The target was a HemN C-terminal domain-containing protein from Myxococcia, of which this sequence may be a single domain. The site was a largely helical surface with aromatic, aliphatic and acidic side chains, and the binder was a 68-residue helical minibinder. All structures and binding outcomes were computational predictions, and none was measured.

Target sequence: MQVHTLGAPERRMLLEMLAGERAGEDMMRVGDRFGRSDIARRLCELDMSVWADDDHLELTWEGRWVAEILASHLVRSQHRDAA

Starting binder: SAVARAIDEIAREAIESGDYVAGVRALREFVRSLSPEEKEELAGIILRSLEGYSPELQERAVRRALAA

In silico complex, binder last:
């Protein structure tokens, strides 16, 4: 496998899973439509997600760590301008 | 704590480089190097960061991090 960077689809899925956790959903259903199962597989290969069952993906601690860094950059920019 | 500082340093380097794959690799190697006592400290750090999440999610997060 030759994944050298975290691509935009992978970053979006990480943020999607983090938002779900913050909304009370511990894991996210992933089907094989629209290439989403390929994105999930790449996240698992990067140790950022694991399959909780046949079609539900959840963040690893490392994946959540990345997702929170990505999210905090966006939130920090928004909070700075909210006043 | 030395464990928390090391994790923060790894995060800073990942942010500066934009290489989160290398960041996760470094994080996993750091955790693998920890003594049992340092792993207990890491578990506390993780639980504090997940305050408000379900107990099941908290337990899985700790278990997975320490199995690195």
């Amino acid at each position: 496998m030759q994944v050298h960077t975290l691509g935009a689809p992978e970053r979006r899925m990480l943020l999607e899973m983090l938002a779900g956790e913050r909304a009370g959903e511990d894991m996210m259903r992933v089907g094989d439509r629209f290439g989403r199962s390929d994105i999930a597989r790449r996240l698992c290969e990067l140790d950022m997600s694991v399959w909780a069952d046949d079609d539900h993906l959840e963040l690893t601690w490392e994946g959540r760590w990345v997702a929170e860094i990505l999210a905090s950059h966006l939130v920090r920019s928004q909070h700075r301008d909210a006043a | 704590s030395a464990v928390a500082r090391a994790i923060d340093e790894i995060a800073r380097e990942a942010i500066e480089s934009g290489d989160y794959v290398a960041g996760v690799r470094a994080l996993r190697e750091f955790v693998r190097s920890l003594s049992p006592e340092e792993k207990e400290e890491l578990a506390g750090i993780i639980l504090r960061s997940l305050e408000g999440y379900s107990p099941e999610l908290q337990e899985r997060a700790v278990r997975r991090a320490l199995a690195a």

Below, residues belong to the binder unless labelled as the target's. At the start, helices 1 and 2 covered target W61, W65 and I69, helix 3 also touched target W61, and helix 4 formed salt bridges with target D26 and E58. This design was the first lead.

The mutant R64L/A68V ranked far lower than the current lead. In helix 4, L64 exchanged a salt bridge with target E58 for packing on target R64, while the terminal V68 reached target W61. The binder shifted, and I10 and A11 left target W65. The new hydrophobic contacts apparently did not make up for these losses.

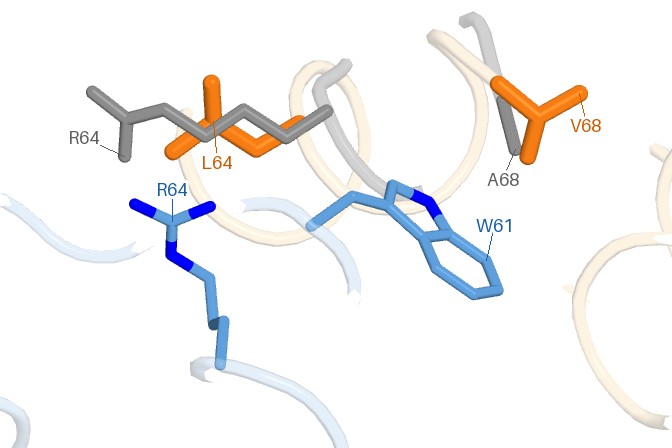
R64L and A68V near target W61 and R64, with the old binder laid onto the new pose, old side chains gray, new ones orange and target residues blue. The close-ups each come from a single predicted structure, whose polar contacts are dashed; the text goes by what most predictions agree on, which may be fewer bonds.

With I7Y/I10F in helix 1, predicted affinity decreased sharply. F10 still lay against target W65, but Y7 moved there too, abandoning target W61, which also lost L42. Two aromatic rings may have been too bulky to preserve the original fit.

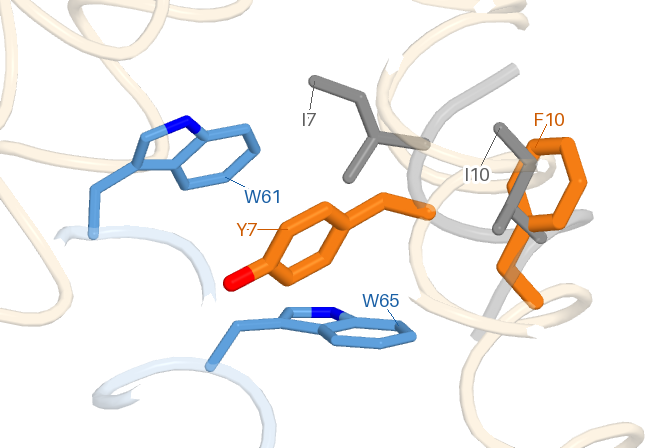
I7Y and I10F beside target W61 and W65.

I46H/R64L was predicted to impair binding severely, and no reliable pose emerged. The substitutions put a polar ring where I46 of helix 3 had packed on target W61 and removed the charge that paired with target E58. Either could have been responsible.

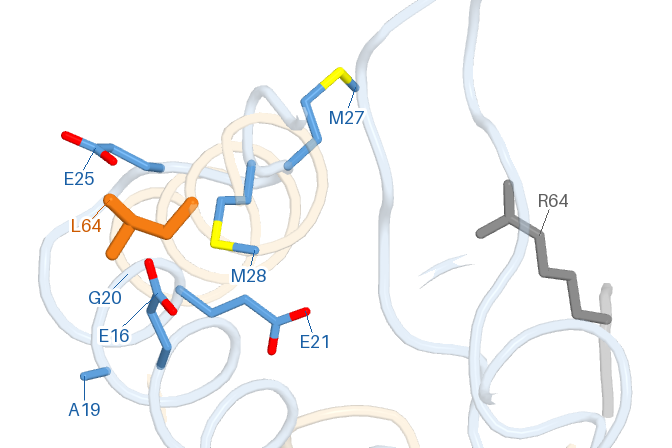
R64L with target E16, E21, E25 and M27, the mutant laid onto the earlier design's pose.

A4L/Y53R ranked higher and became the current lead. Position 4 in helix 1 had no consistent target contact before or after. In the loop following helix 3, R53 kept the tyrosine's packing on target E21 and added a salt bridge to it. That pairing plausibly outweighed the nearby positive charges of target R22 and R64, although a contribution from L4 could not be excluded.

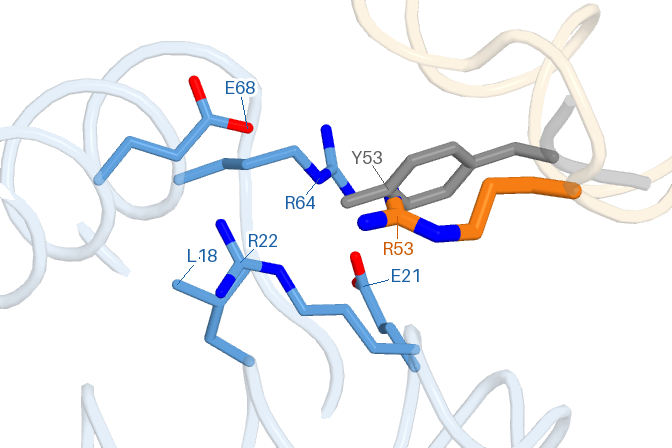
Y53R among target L18, E21, R22, R64 and E68.

The modelled interface deteriorated greatly with I46M/R53D, leaving the binder's placement uncertain. Aspartate would be expected to repel target E21, the former partner of R53. Methionine also replaced the branched isoleucine on target W61 with a more flexible chain.

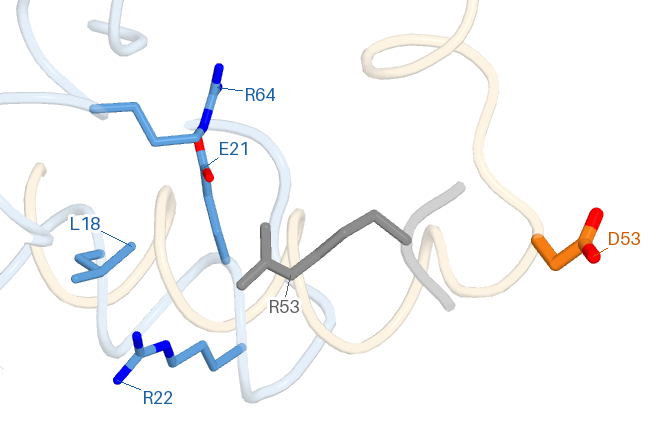
R53D near target E21, R22 and R64, the mutant laid onto the earlier design's pose.

I7S/I10P was predicted to bind much more weakly and gave no dependable model of the complex. The isoleucines had covered target W61 and W65. Serine offers little hydrophobic surface, and proline in the middle of helix 1 probably disrupted its backbone hydrogen bonds.

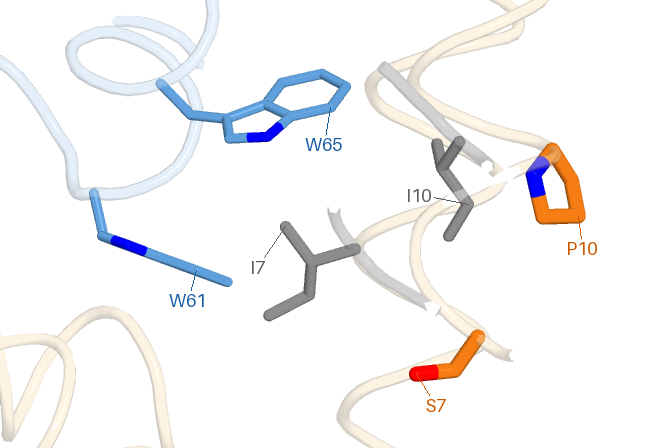
I7S and I10P with target W61 and W65, the mutant laid onto the earlier design's pose.

L27E/R64K also ranked far lower, without a trustworthy pose. L27 in helix 2 had rested on target W61, E62 and W65, so glutamate would put a charge between two tryptophans and beside another acid. K64 stayed positive but may not have reproduced arginine's contacts with target V50 and E58.

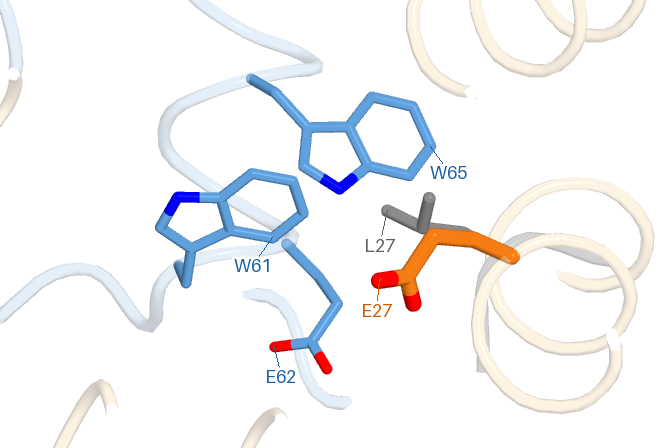
L27E beside target W61, E62 and W65.

For A11L/L42Y/L57K, predicted affinity decreased steeply. L11 retained alanine's contacts with target W65 and I69, Y42 hydrogen-bonded to target W61, and K57 in helix 4 added salt bridges to target E21 and E58. However, I7 and L27 lost target W61, and I10 lost target W65. This suggested that extra polar bonds were a poor exchange for tryptophan packing.

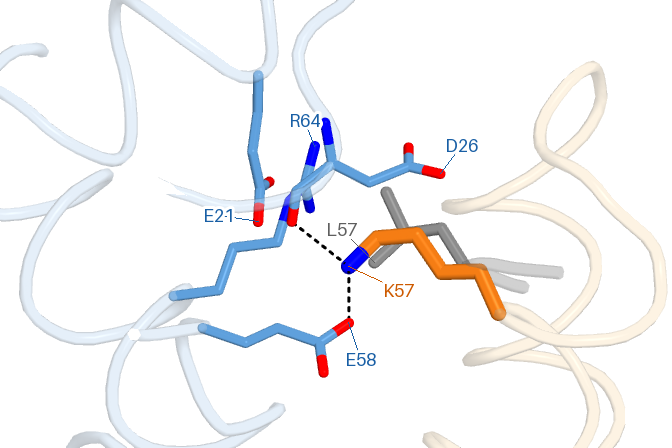
L57K among target E21, D26, E58 and R64.

R12E/Y20H/L42I ranked lower. Position 12 stayed out of steady contact, and I42 packed on target W61 as leucine had. In helix 2, Y20 had spanned target L6, V66, I69 and L70, whereas H20 reached only the first two. The smaller, more polar ring probably covered this hydrophobic patch less well in this pose.

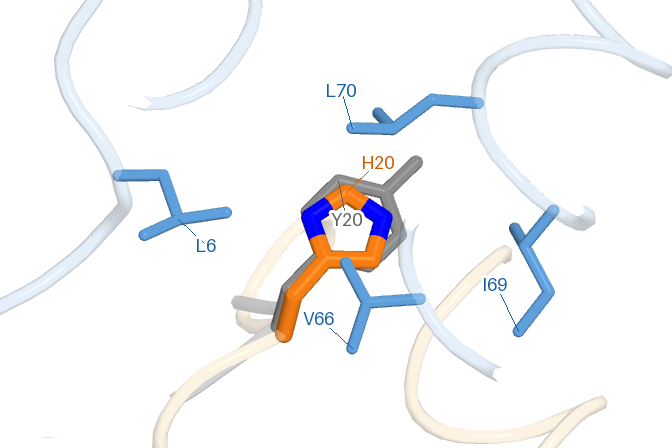
Y20H with target L6, V66, I69 and L70.

I7A/L50D was predicted to impair binding heavily, and its pose was unresolved. Alanine shortened a side chain that had met target W61. In helix 3, aspartate replaced a leucine that had packed on target R64, and any charge attraction evidently failed to rescue the mutant.

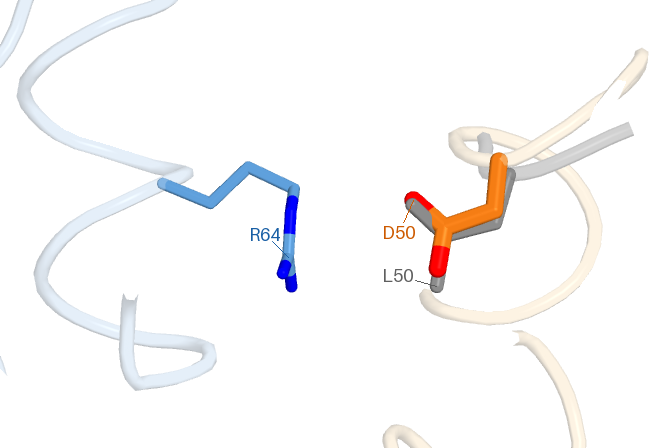
L50D near target R64, the mutant laid onto the earlier design's pose.

With L42Y/R60W/R64Q, the modelled interface deteriorated drastically. R60 had paired with target D26 and E58, and R64 with target E58, but neither replacement held a steady contact. The binder moved, Y42 only grazed target W61, and I7 and L27 lost it. The arginines may have helped hold the hydrophobic face in register.

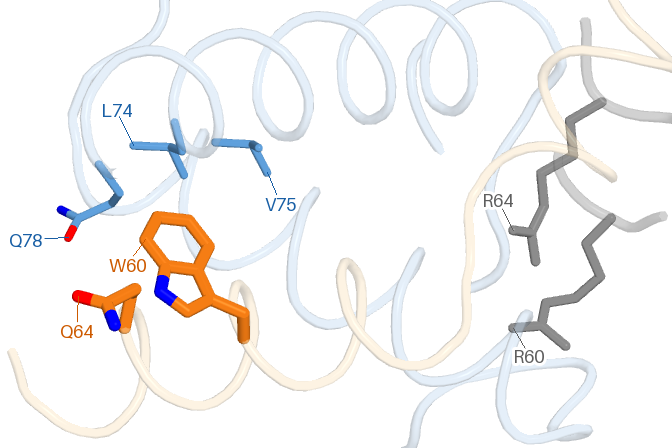
R60W and R64Q with target L74, V75 and Q78, the old binder laid onto the new pose.

L50Y/A61Y was predicted to bind more weakly. Y50 kept leucine's contact with target R64. In helix 4, where alanine had only brushed target W61 and R64, Y61 packed on target R64 and hydrogen-bonded to target E21. These contacts did not explain the decline.

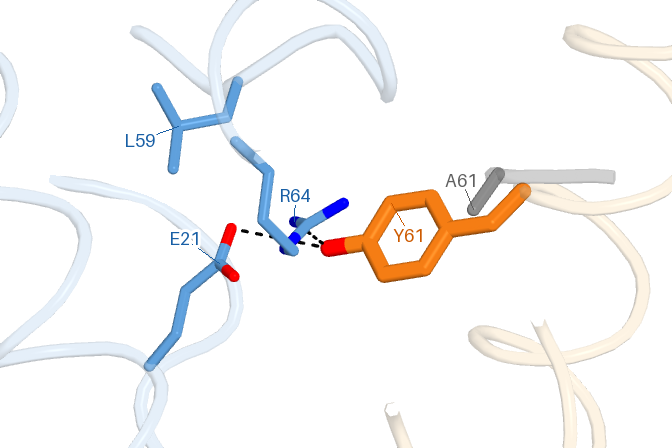
A61Y near target E21, L59 and R64.

I46N/A61G/A65L ranked much lower. L65 in helix 4 still packed on target W61, but the polar N46 scarcely reached it, I7 lost it, and G61 made no lasting contact. E56 also came close to the like-charged target D26. Thinner packing around the tryptophan, perhaps with helix loosening by glycine, was a likely cause.

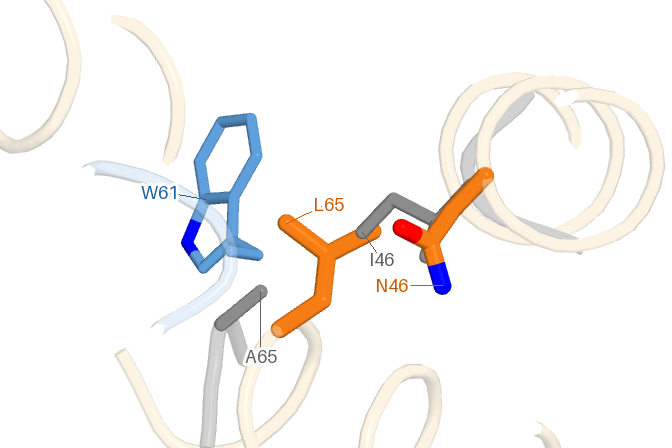
A65L and I46N around target W61.

A11I/Y20H/V24L left predicted affinity about unchanged, and the current lead was kept. The pose shifted, and I11 added target V66 to its contacts. H20 moved toward target T5 and L46 and hydrogen-bonded to the backbone of target L6, while position 24 in helix 2 traded target M48, E62 and W65 for target L46 and D47. L4 and D8 took over from I10 and L27 at target W65. Gains and losses seemed to balance, so histidine's cost at position 20 may have depended on its surroundings.

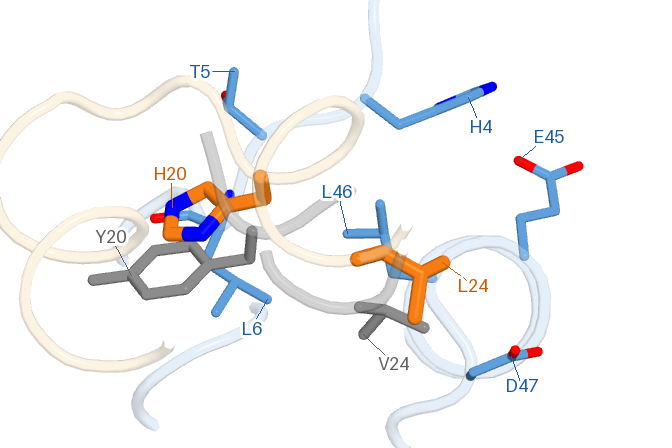
Y20H and V24L near target T5, L6, L46 and D47, the old binder laid onto the new pose.

A11R/V21P was predicted to bind more tightly and became the current lead. R11 packed on target W65 and I69, as alanine had, with a long chain suited to lying along an aromatic ring. P21 kept target L46 and exchanged target T5 for target M48. It sat near the start of helix 2, where proline is usually tolerated. V24 lost target W65 and V31 lost target W61, and neither substitution could be credited alone.

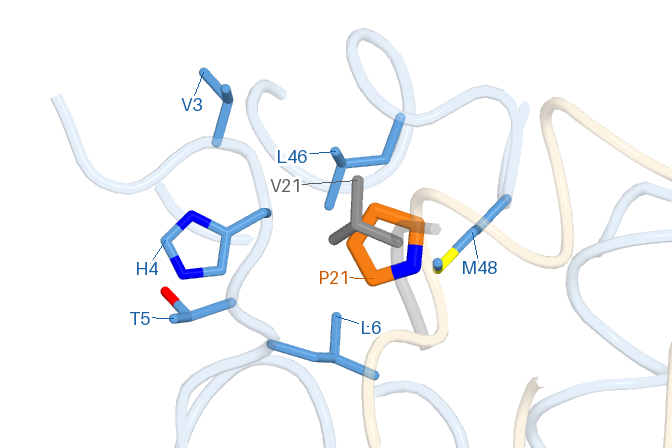
V21P among target T5, L6, L46 and M48.

The modelled interface improved with D8R/S49D/A61V, which was carried forward as the current lead. R8 in helix 1 had no steady contact, and D49 in helix 3 only skimmed target W61. V61 packed on that tryptophan, which alanine had hardly reached, perhaps filling a gap suited to a compact hydrophobic group. R53 also drew away from target R22, while R60 lost its salt bridge to target D26. Valine's own contribution was not isolated.

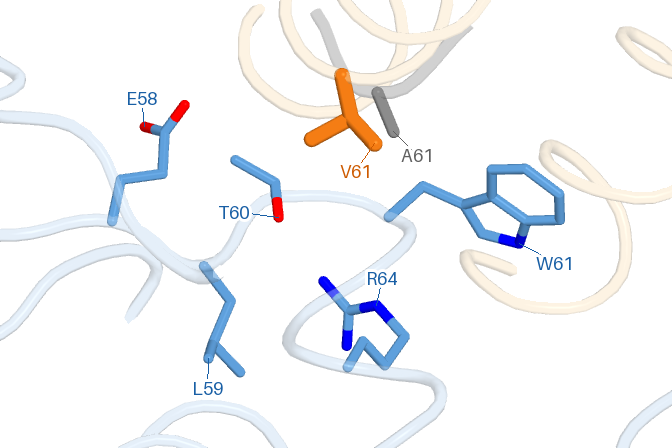
A61V beside target E58, L59, T60, W61 and R64.

A14N/R28Y ranked far lower. In helix 1, position 14 moved from target W65 to target I69, and I10 also lost target W65. In helix 2, R28 had formed salt bridges with target D47 and E62, whereas Y28 engaged neither. Leaving those acids without their positive partner was probably costly.

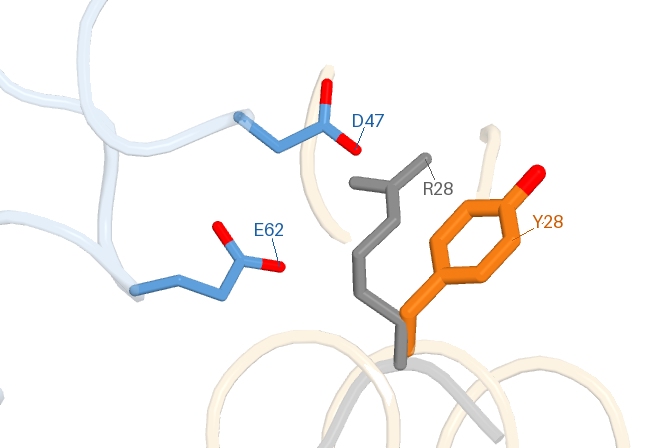
R28Y with target D47 and E62.

The best design overall carried A4L, D8R, A11R, V21P, S49D, Y53R and A61V. It ranked far higher than the start, with a confidently predicted interface.

Final binder: SAVLRAIREIRREAIESGDYPAGVRALREFVRSLSPEEKEELAGIILRDLEGRSPELQERVVRRALAA

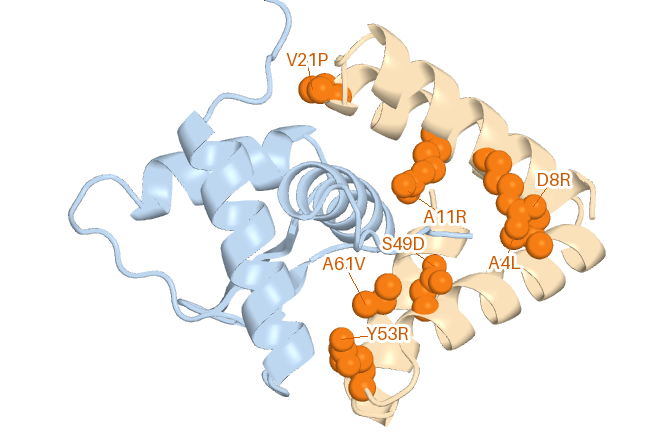
The final complex, with the target pale blue, the binder pale orange and side chains that differ from the start as orange spheres.

Although substitutions were always tested in combination, the predictions favored close, mostly aliphatic packing around the two target tryptophans. I7, L27, L42, I46, V61 and A65 surrounded target W61, while I10, R11, A14 and L27 covered target W65. Tyrosine at position 20 spanned the neighboring hydrophobic patch, and proline at 21 fitted against target L46 and M48. Around this core, the predictions favored arginines facing acids: R28 for target D47 and E62, R53 for target E21, and R60 and R64 for target E58. They argued against removing those charges, placing acids at positions 27, 50 or 53, putting proline in the middle of helix 1, and replacing the isoleucines on the tryptophans with smaller, polar or bulky aromatic side chains.